# Reading side-chain edits in a minibinder for a Bacillaceae sigma factor

The target is a sigma factor from Bacillaceae, possibly a single domain of it.

Target sequence: MKGPNHKLIQKAIKGNKKAFEQLIMKHHEQMYRTAFLYVRNKEDALDIVQEATYQALVSIHTLKNPEYFMTWFTKIIIRCSGQVIEKRKMLCR

Starting binder sequence: MSEVRRILRRELRKARREARRKKSGGRLSRDTALKIFKASARFVVKVAIAAVDDGLPTKDDVREEIRKKRREFIRGVEEIIRERRRR

Predicted complex (target, then binder):
Amino acid sequence: MKGPNHKLIQKAIKGNKKAFEQLIMKHHEQMYRTAFLYVRNKEDALDIVQEATYQALVSIHTLKNPEYFMTWFTKIIIRCSGQVIEKRKMLCR
Amino acid sequence: MSEVRRILRRELRKARREARRKKSGGRLSRDTALKIFKASARFVVKVAIAAVDDGLPTKDDVREEIRKKRREFIRGVEEIIRERRRR
Repeated sequence: MKGPNHKLIQKAIKGNKKAFEQLIMKHHEQMYRTAFLYVRNKEDALDIVQEATYQALVSIHTLKNPEYFMTWFTKIIIRCSGQVIEKRKMLCR
Repeated sequence: MSEVRRILRRELRKARREARRKKSGGRLSRDTALKIFKASARFVVKVAIAAVDDGLPTKDDVREEIRKKRREFIRGVEEIIRERRRR
């Protein structure tokens, strides 16, 4: 069954920048909450959301099935969270 | 980077207008944080689109400059909200 975002996600996959912007704005609160759960730091969570937005924009065209968008995007946020955590460990050397 | 500054100015004007219309609830820190994060997300996605339109994904030095501008934007929004709470 297609969700209400299916058309919007399809447009974003095909390169429609306005569709991508709308998709991000629809989910921005969840993006931040997910990042904050990992880093517990406002500035780091905002850095993660910024990085995840860039990563999503340049790679959304590779998403084969719009129904997996939320899982796919959540994985990007988690990966960016790990990168921020790992970067902080390297700076403490 | 002139495009990033233009986006910063435009989004700050939007945040100022939104803060003027919504006077009630200025003491609620949750509402304040949500407004800041919403404005930050809009700023970030518009800047990301502009960077991709100019070419390949941004490099570390461009990302750091955008992070700096994002921090300036958030500080500006916080100041707007703080000024309204004083009144």

Every structure and binding effect described here is a computed prediction, and none has been measured.

## Trial 1

Would you keep the binder variant with F37->W and I74->L, or drop it?

Result: Drop it; predicted binding suffers. F37, on the binder's second helix, rests against target Y32, K42 and L46. The larger tryptophan gives up K42 and reaches target H28, E29 and V49, while L74, on the third helix, sits more firmly on target L46. However, binder V45 loses target T53, so the extra bulk may disturb the fit farther along the helix.

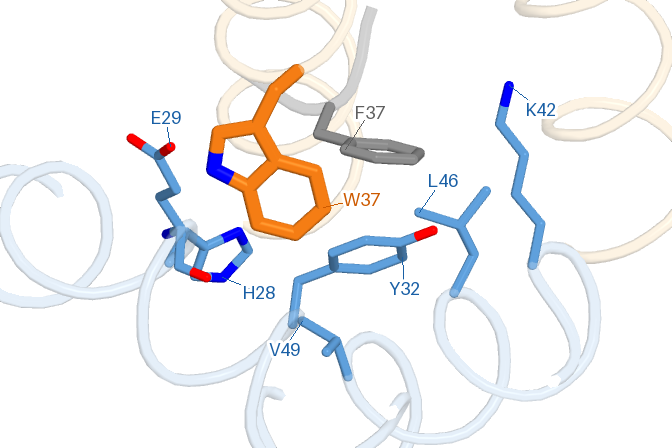
F37->W near target H28, E29, Y32, K42, L46 and V49, with the old side chain in gray, the new one in orange and target residues in blue. Here and below, any dashes link polar atoms that lie close in one sampled model; only those that persist from model to model count as bonds in the text.

## Trial 2

Do I49->K and A51->W make this binder stickier to the target?

Result: No, it is predicted to be far less sticky. In the parent sequence, still the starting design, I49 lies against target K17 and A51 grazes target Y54. The variant has no reliable placement. Plausibly, the new lysine repels K17 or the tryptophan lacks room.

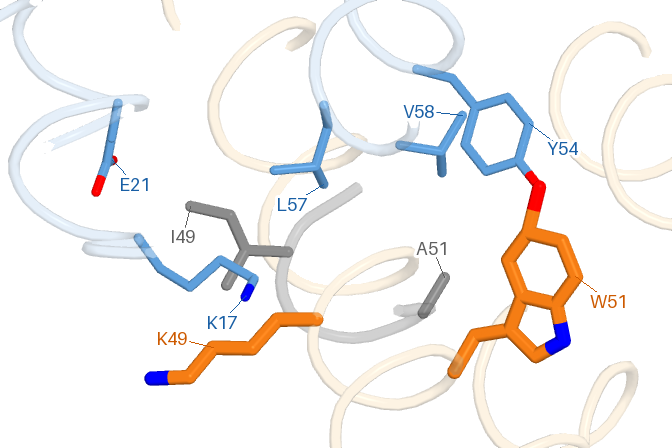
I49->K and A51->W near target K17, E21, Y54 and L57.

## Trial 3

Is it correct to say that V44->W with D53->L outperforms the parent sequence in predicted binding?

Result: Incorrect; it underperforms by a wide margin. Binder V44 nestles against target Q50 and T53, and binder D53 forms a salt bridge with target K17. Leucine cannot form that bridge, and tryptophan may overfill the valine's space. With no dependable model of the complex, the cause stays uncertain.

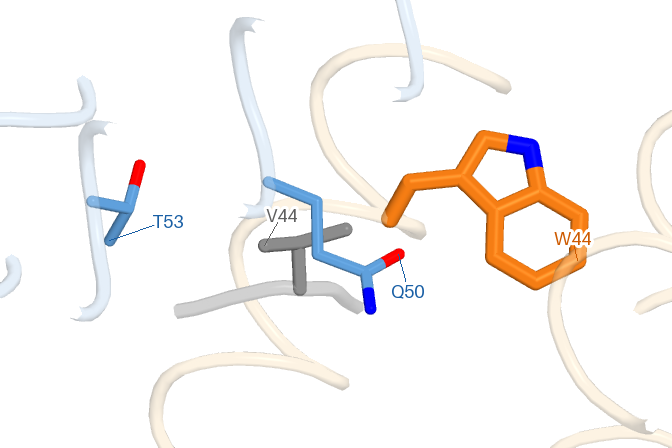
V44->W beside target Q50 and T53.

## Trial 4

Would you keep or drop the variant with L34->N and R63->Y?

Result: Drop it; modelled binding weakens. Binder L34 leans on target E29, while R63, on the third helix, pairs with target E51 and makes a backbone hydrogen bond with target Q50. The variant's position is uncertain, but tyrosine removes a positive charge facing an acidic patch, and asparagine is a poor helix former.

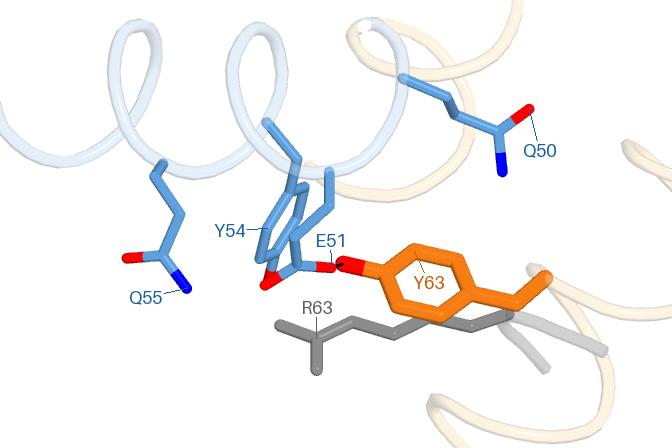
R63->Y near target Q50, E51, Y54 and Q55.

## Trial 5

Do V45->T and V47->A make the binder stickier?

Result: No, less sticky in the prediction, and with no convincing binding arrangement. Binder V45 tucks among target F20, E21, I24 and T53. Threonine has a similar shape but brings a hydroxyl into this largely nonpolar spot, which may be costly. V47 makes no lasting target contact, though trimming it could affect the binder's fold.

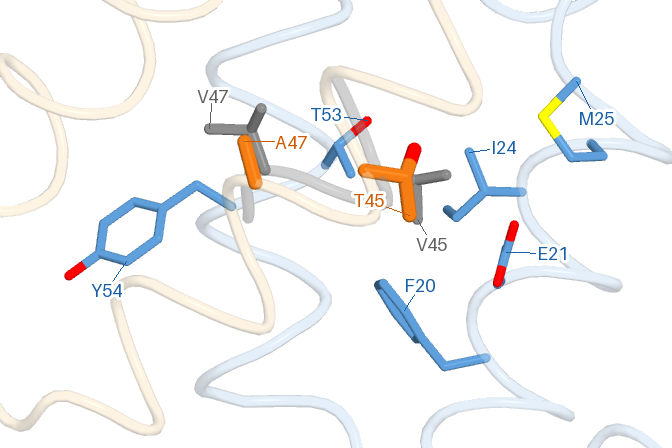
V45->T and V47->A near target F20, E21, I24, M25, T53 and Y54.

## Trial 6

Does the variant with D53->Y and R67->N outperform the parent sequence?

Result: No, it underperforms in computed binding. Y53 lies against target K17 and L57, and N67 hydrogen-bonds to target Q50. These contacts replace salt bridges from binder D53 to target K17 and from binder R67 to target D47. Binder V45 also loses target F20. The new contacts apparently fail to repay the combined losses.

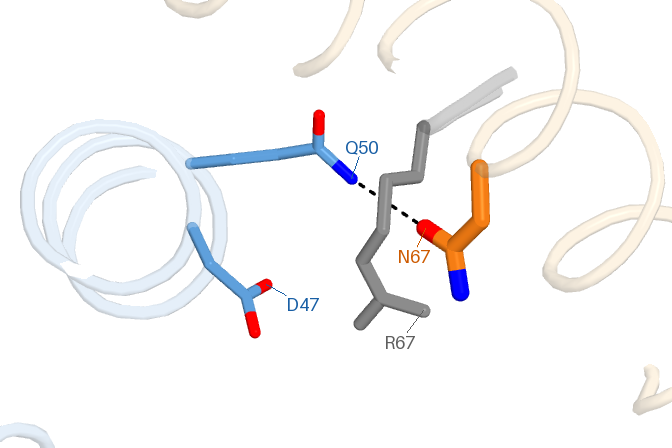
R67->N beside target D47 and Q50.

## Trial 7

Would you keep a variant combining S2->K, F37->V, A48->M and R70->L?

Result: Drop it; predicted binding suffers badly, and no trustworthy complex emerges. Binder R70 normally bridges to target E43 and D47 and hydrogen-bonds to Q50, which leucine cannot do. Valine shrinks the side chain facing target Y32, methionine enlarges the one facing Y54, and S2 has no regular target partner. No single edit can be blamed.

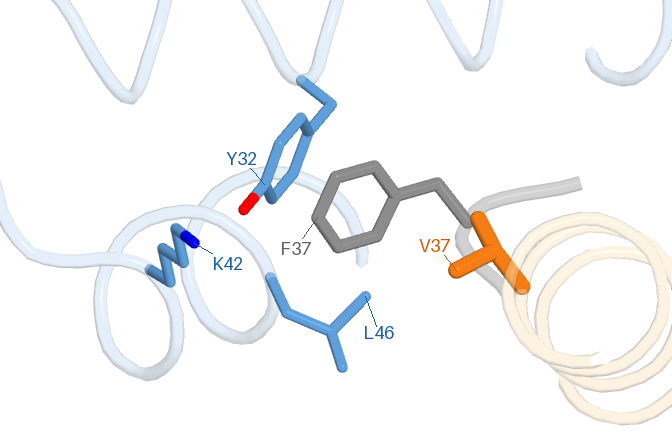
F37->V near target Y32, K42 and L46.

## Trial 8

Do L34->Q and E78->R make the binder stickier?

Result: No, it is predicted to be about equally sticky, so the parent sequence stays. Q34 replaces leucine's packing against target E29 with a hydrogen bond. Reversing the charge at binder position 78 removes its salt bridge to target K42, and binder R71 loses target E43. Either those bridges matter little or the new bond offsets them.

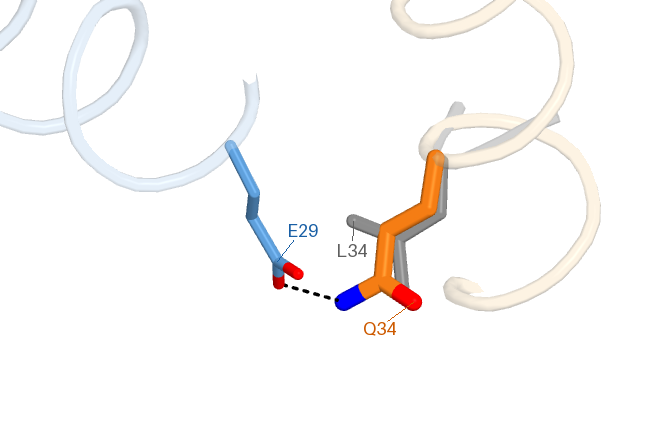
L34->Q beside target E29.

## Trial 9

Is it correct that I49->L with I74->V outperforms the parent sequence?

Result: Correct; predicted binding improves, and this variant becomes the parent sequence. L49 retains target K17 and also reaches target L57. V74 settles against target L46, which isoleucine only brushed, while binder A41 loses target H28. Both edits stay hydrophobic, so better shape matching is a likely explanation, though the credit cannot be divided.

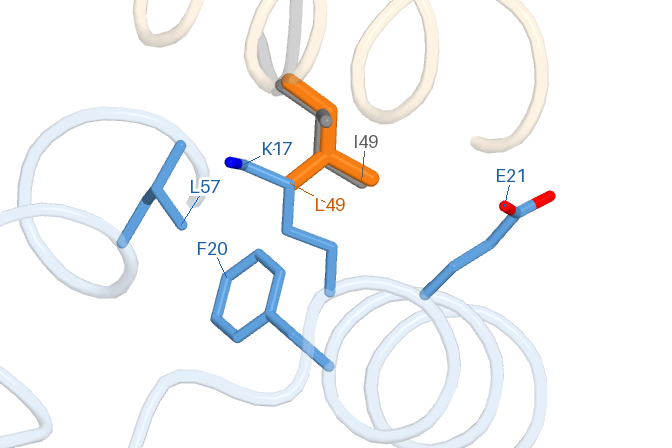
I49->L near target K17, F20, E21 and L57.

## Trial 10

Would you keep or drop the variant with L34->M and F37->A?

Result: Drop it; modelled binding falls sharply, and its placement is unreliable. Alanine removes the ring that covers target Y32, K42 and L46. Methionine, replacing the leucine beside target E29, presumably does too little to compensate.

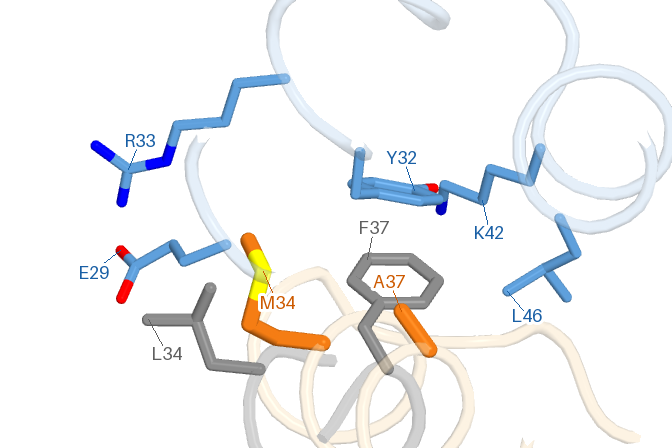
F37->A and L34->M near target E29, Y32, R33, K42 and L46.

## Trial 11

Do R30->Y and F37->V make the binder stickier?

Result: No, far less sticky by prediction, again without a credible bound arrangement. Binder R30, early in the second helix, has no consistent target contact. Valine reduces the surface offered to target Y32, K42 and L46, and the added tyrosine does not seem to replace it.

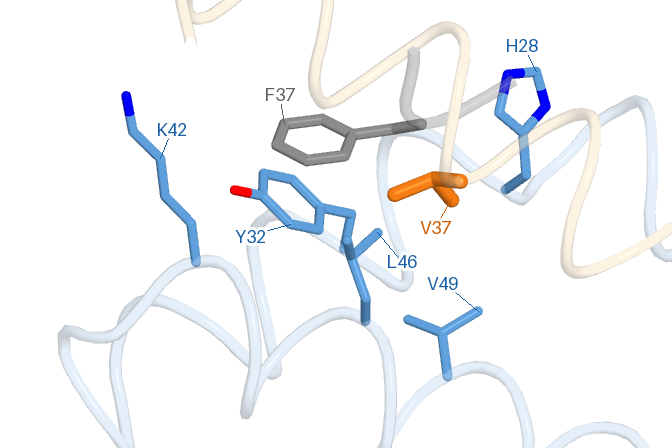
F37->V near target H28, Y32, K42, L46 and V49.

## Trial 12

Does combining A33->T, F37->A, A48->L and T58->L outperform the parent sequence?

Result: Yes, it does in predicted binding, and all four edits carry forward. A37 keeps only target Y32, but T33 now touches that ring too. L48 extends from target Y54 to T53, and L58, in the binder's loop, gains a hold on Y54. Binder R67 loses its bridge to target D47. F37 is therefore dispensable in this setting, perhaps because the added packing makes up for it.

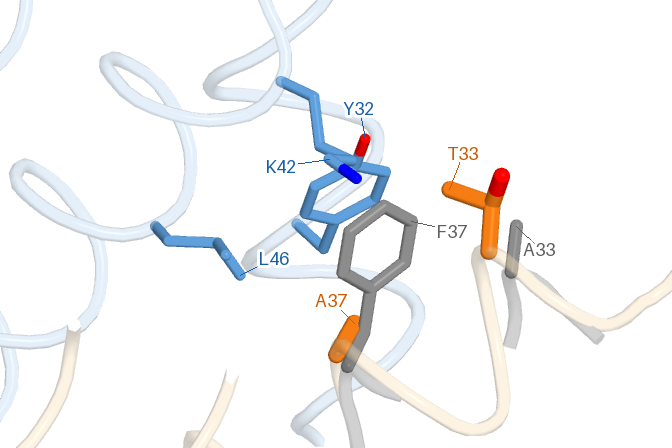
F37->A and A33->T near target Y32, K42 and L46.

## Trial 13

Would you keep the variant with K46->R and G76->E?

Result: Keep it; computed binding improves, making this the new parent sequence. R46 preserves the lysine's salt bridge to target E21 but not its packing there, and position 76 has no steady target contact before or after. The contacts do not explain the gain. Replacing flexible glycine may stabilize the third helix.

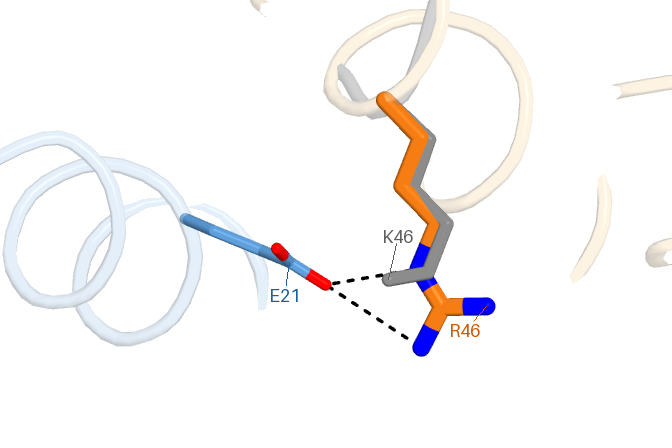
K46->R beside target E21.

## Trial 14

Do K38->Q and D53->Y make the binder stickier?

Result: No, about equally sticky in the model, so neither edit is kept. Q38 rests on target H28 as lysine did. Y53 still touches target K17 but cannot form the salt bridge, while binder A41 and V52 gain target M25 and L57, respectively. That bridge appears replaceable here, hinting that R67->N contributed to the decline in trial 6, although the parent sequence differs.

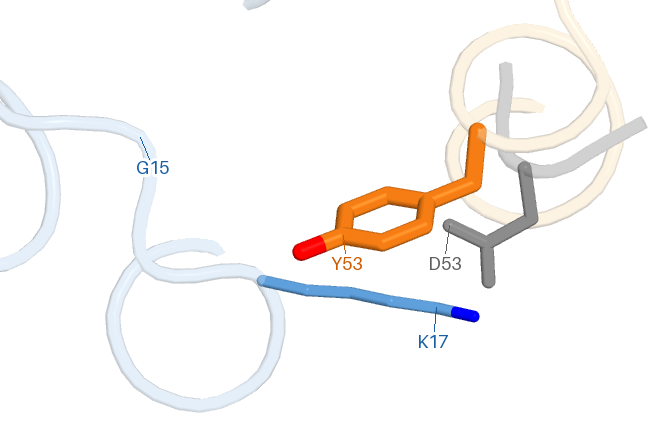
D53->Y near target G15 and K17.

## Trial 15

Is it correct that K38->R with R70->F outperforms the parent sequence?

Result: Incorrect; it is predicted to underperform. R38 adds target M25 to its contact with H28. F70 lies against target L46 and Q50 but forfeits arginine's salt bridge to D47 and hydrogen bond to Q50. Binder R63 also loses hydrogen bonds to target Q50 and Y54. Nonpolar packing seems a poor substitute for this polar network.

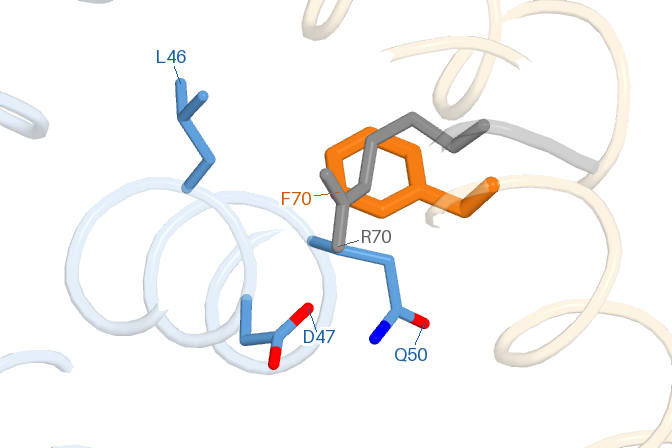
R70->F near target L46, D47 and Q50.

## Trial 16

Would you keep or drop the variant with R46->H and V52->T?

Result: Drop it; predicted binding is much weaker. Histidine, shorter and mostly uncharged, offers target E21 a hydrogen bond instead of a salt bridge. T52 loses valine's faint contact with target L57. The binder shifts, drawing V45 and L48 off target T53 and bringing its first helix against target E51 and Y54. The lost charge pair may have helped hold it in position.

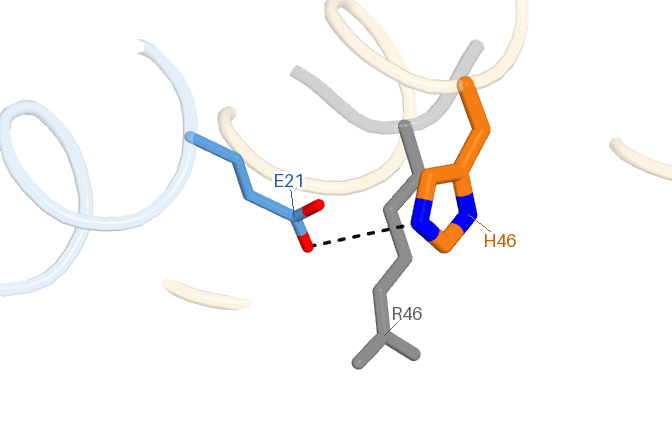
R46->H beside target E21.

## What this target wants from a binder

The best design comes from trial 13 and carries A33->T, F37->A, K46->R, A48->L, I49->L, T58->L, I74->V and G76->E. It is predicted to bind far better than the starting design, with a confidently modelled interface.

Final binder sequence: MSEVRRILRRELRKARREARRKKSGGRLSRDTTLKIAKASARFVVRVLLAAVDDGLPLKDDVREEIRKKRREFVREVEEIIRERRRR

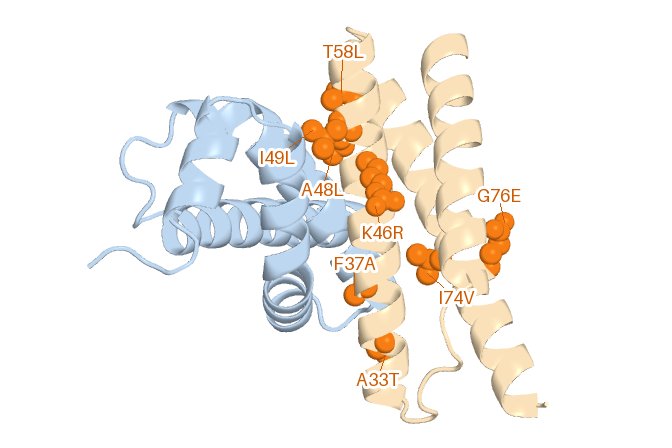
The whole final complex, with the target in pale blue, the binder in pale orange and side chains that differ from the start as orange spheres.

Because the edits come in groups, lessons about single positions are inferences. The predictions favor medium-sized hydrophobic side chains at the center. Binder V44 and V45 cover target F20, I24, Q50 and T53, leucines at 48, 49 and 58 spread over T53, Y54 and L57, and V74 meets L46. Target Y32 can be served by binder F37, or by T33 and A37 alongside the added leucines.

Around that center, the predictions favor positive charge facing the target's acidic residues: binder R46 for E21, and R63, R67, R70 and R71 for the patch formed by E43, D47 and E51. Binder positions 34, 38, 53 and 78 appear more tolerant.

The predictions disfavor variants that put tryptophan at binder positions 37, 44 or 51, make 45 or 49 polar, remove the charge at 46, 63, 67 or 70, or shrink F37 without adding suitable packing elsewhere.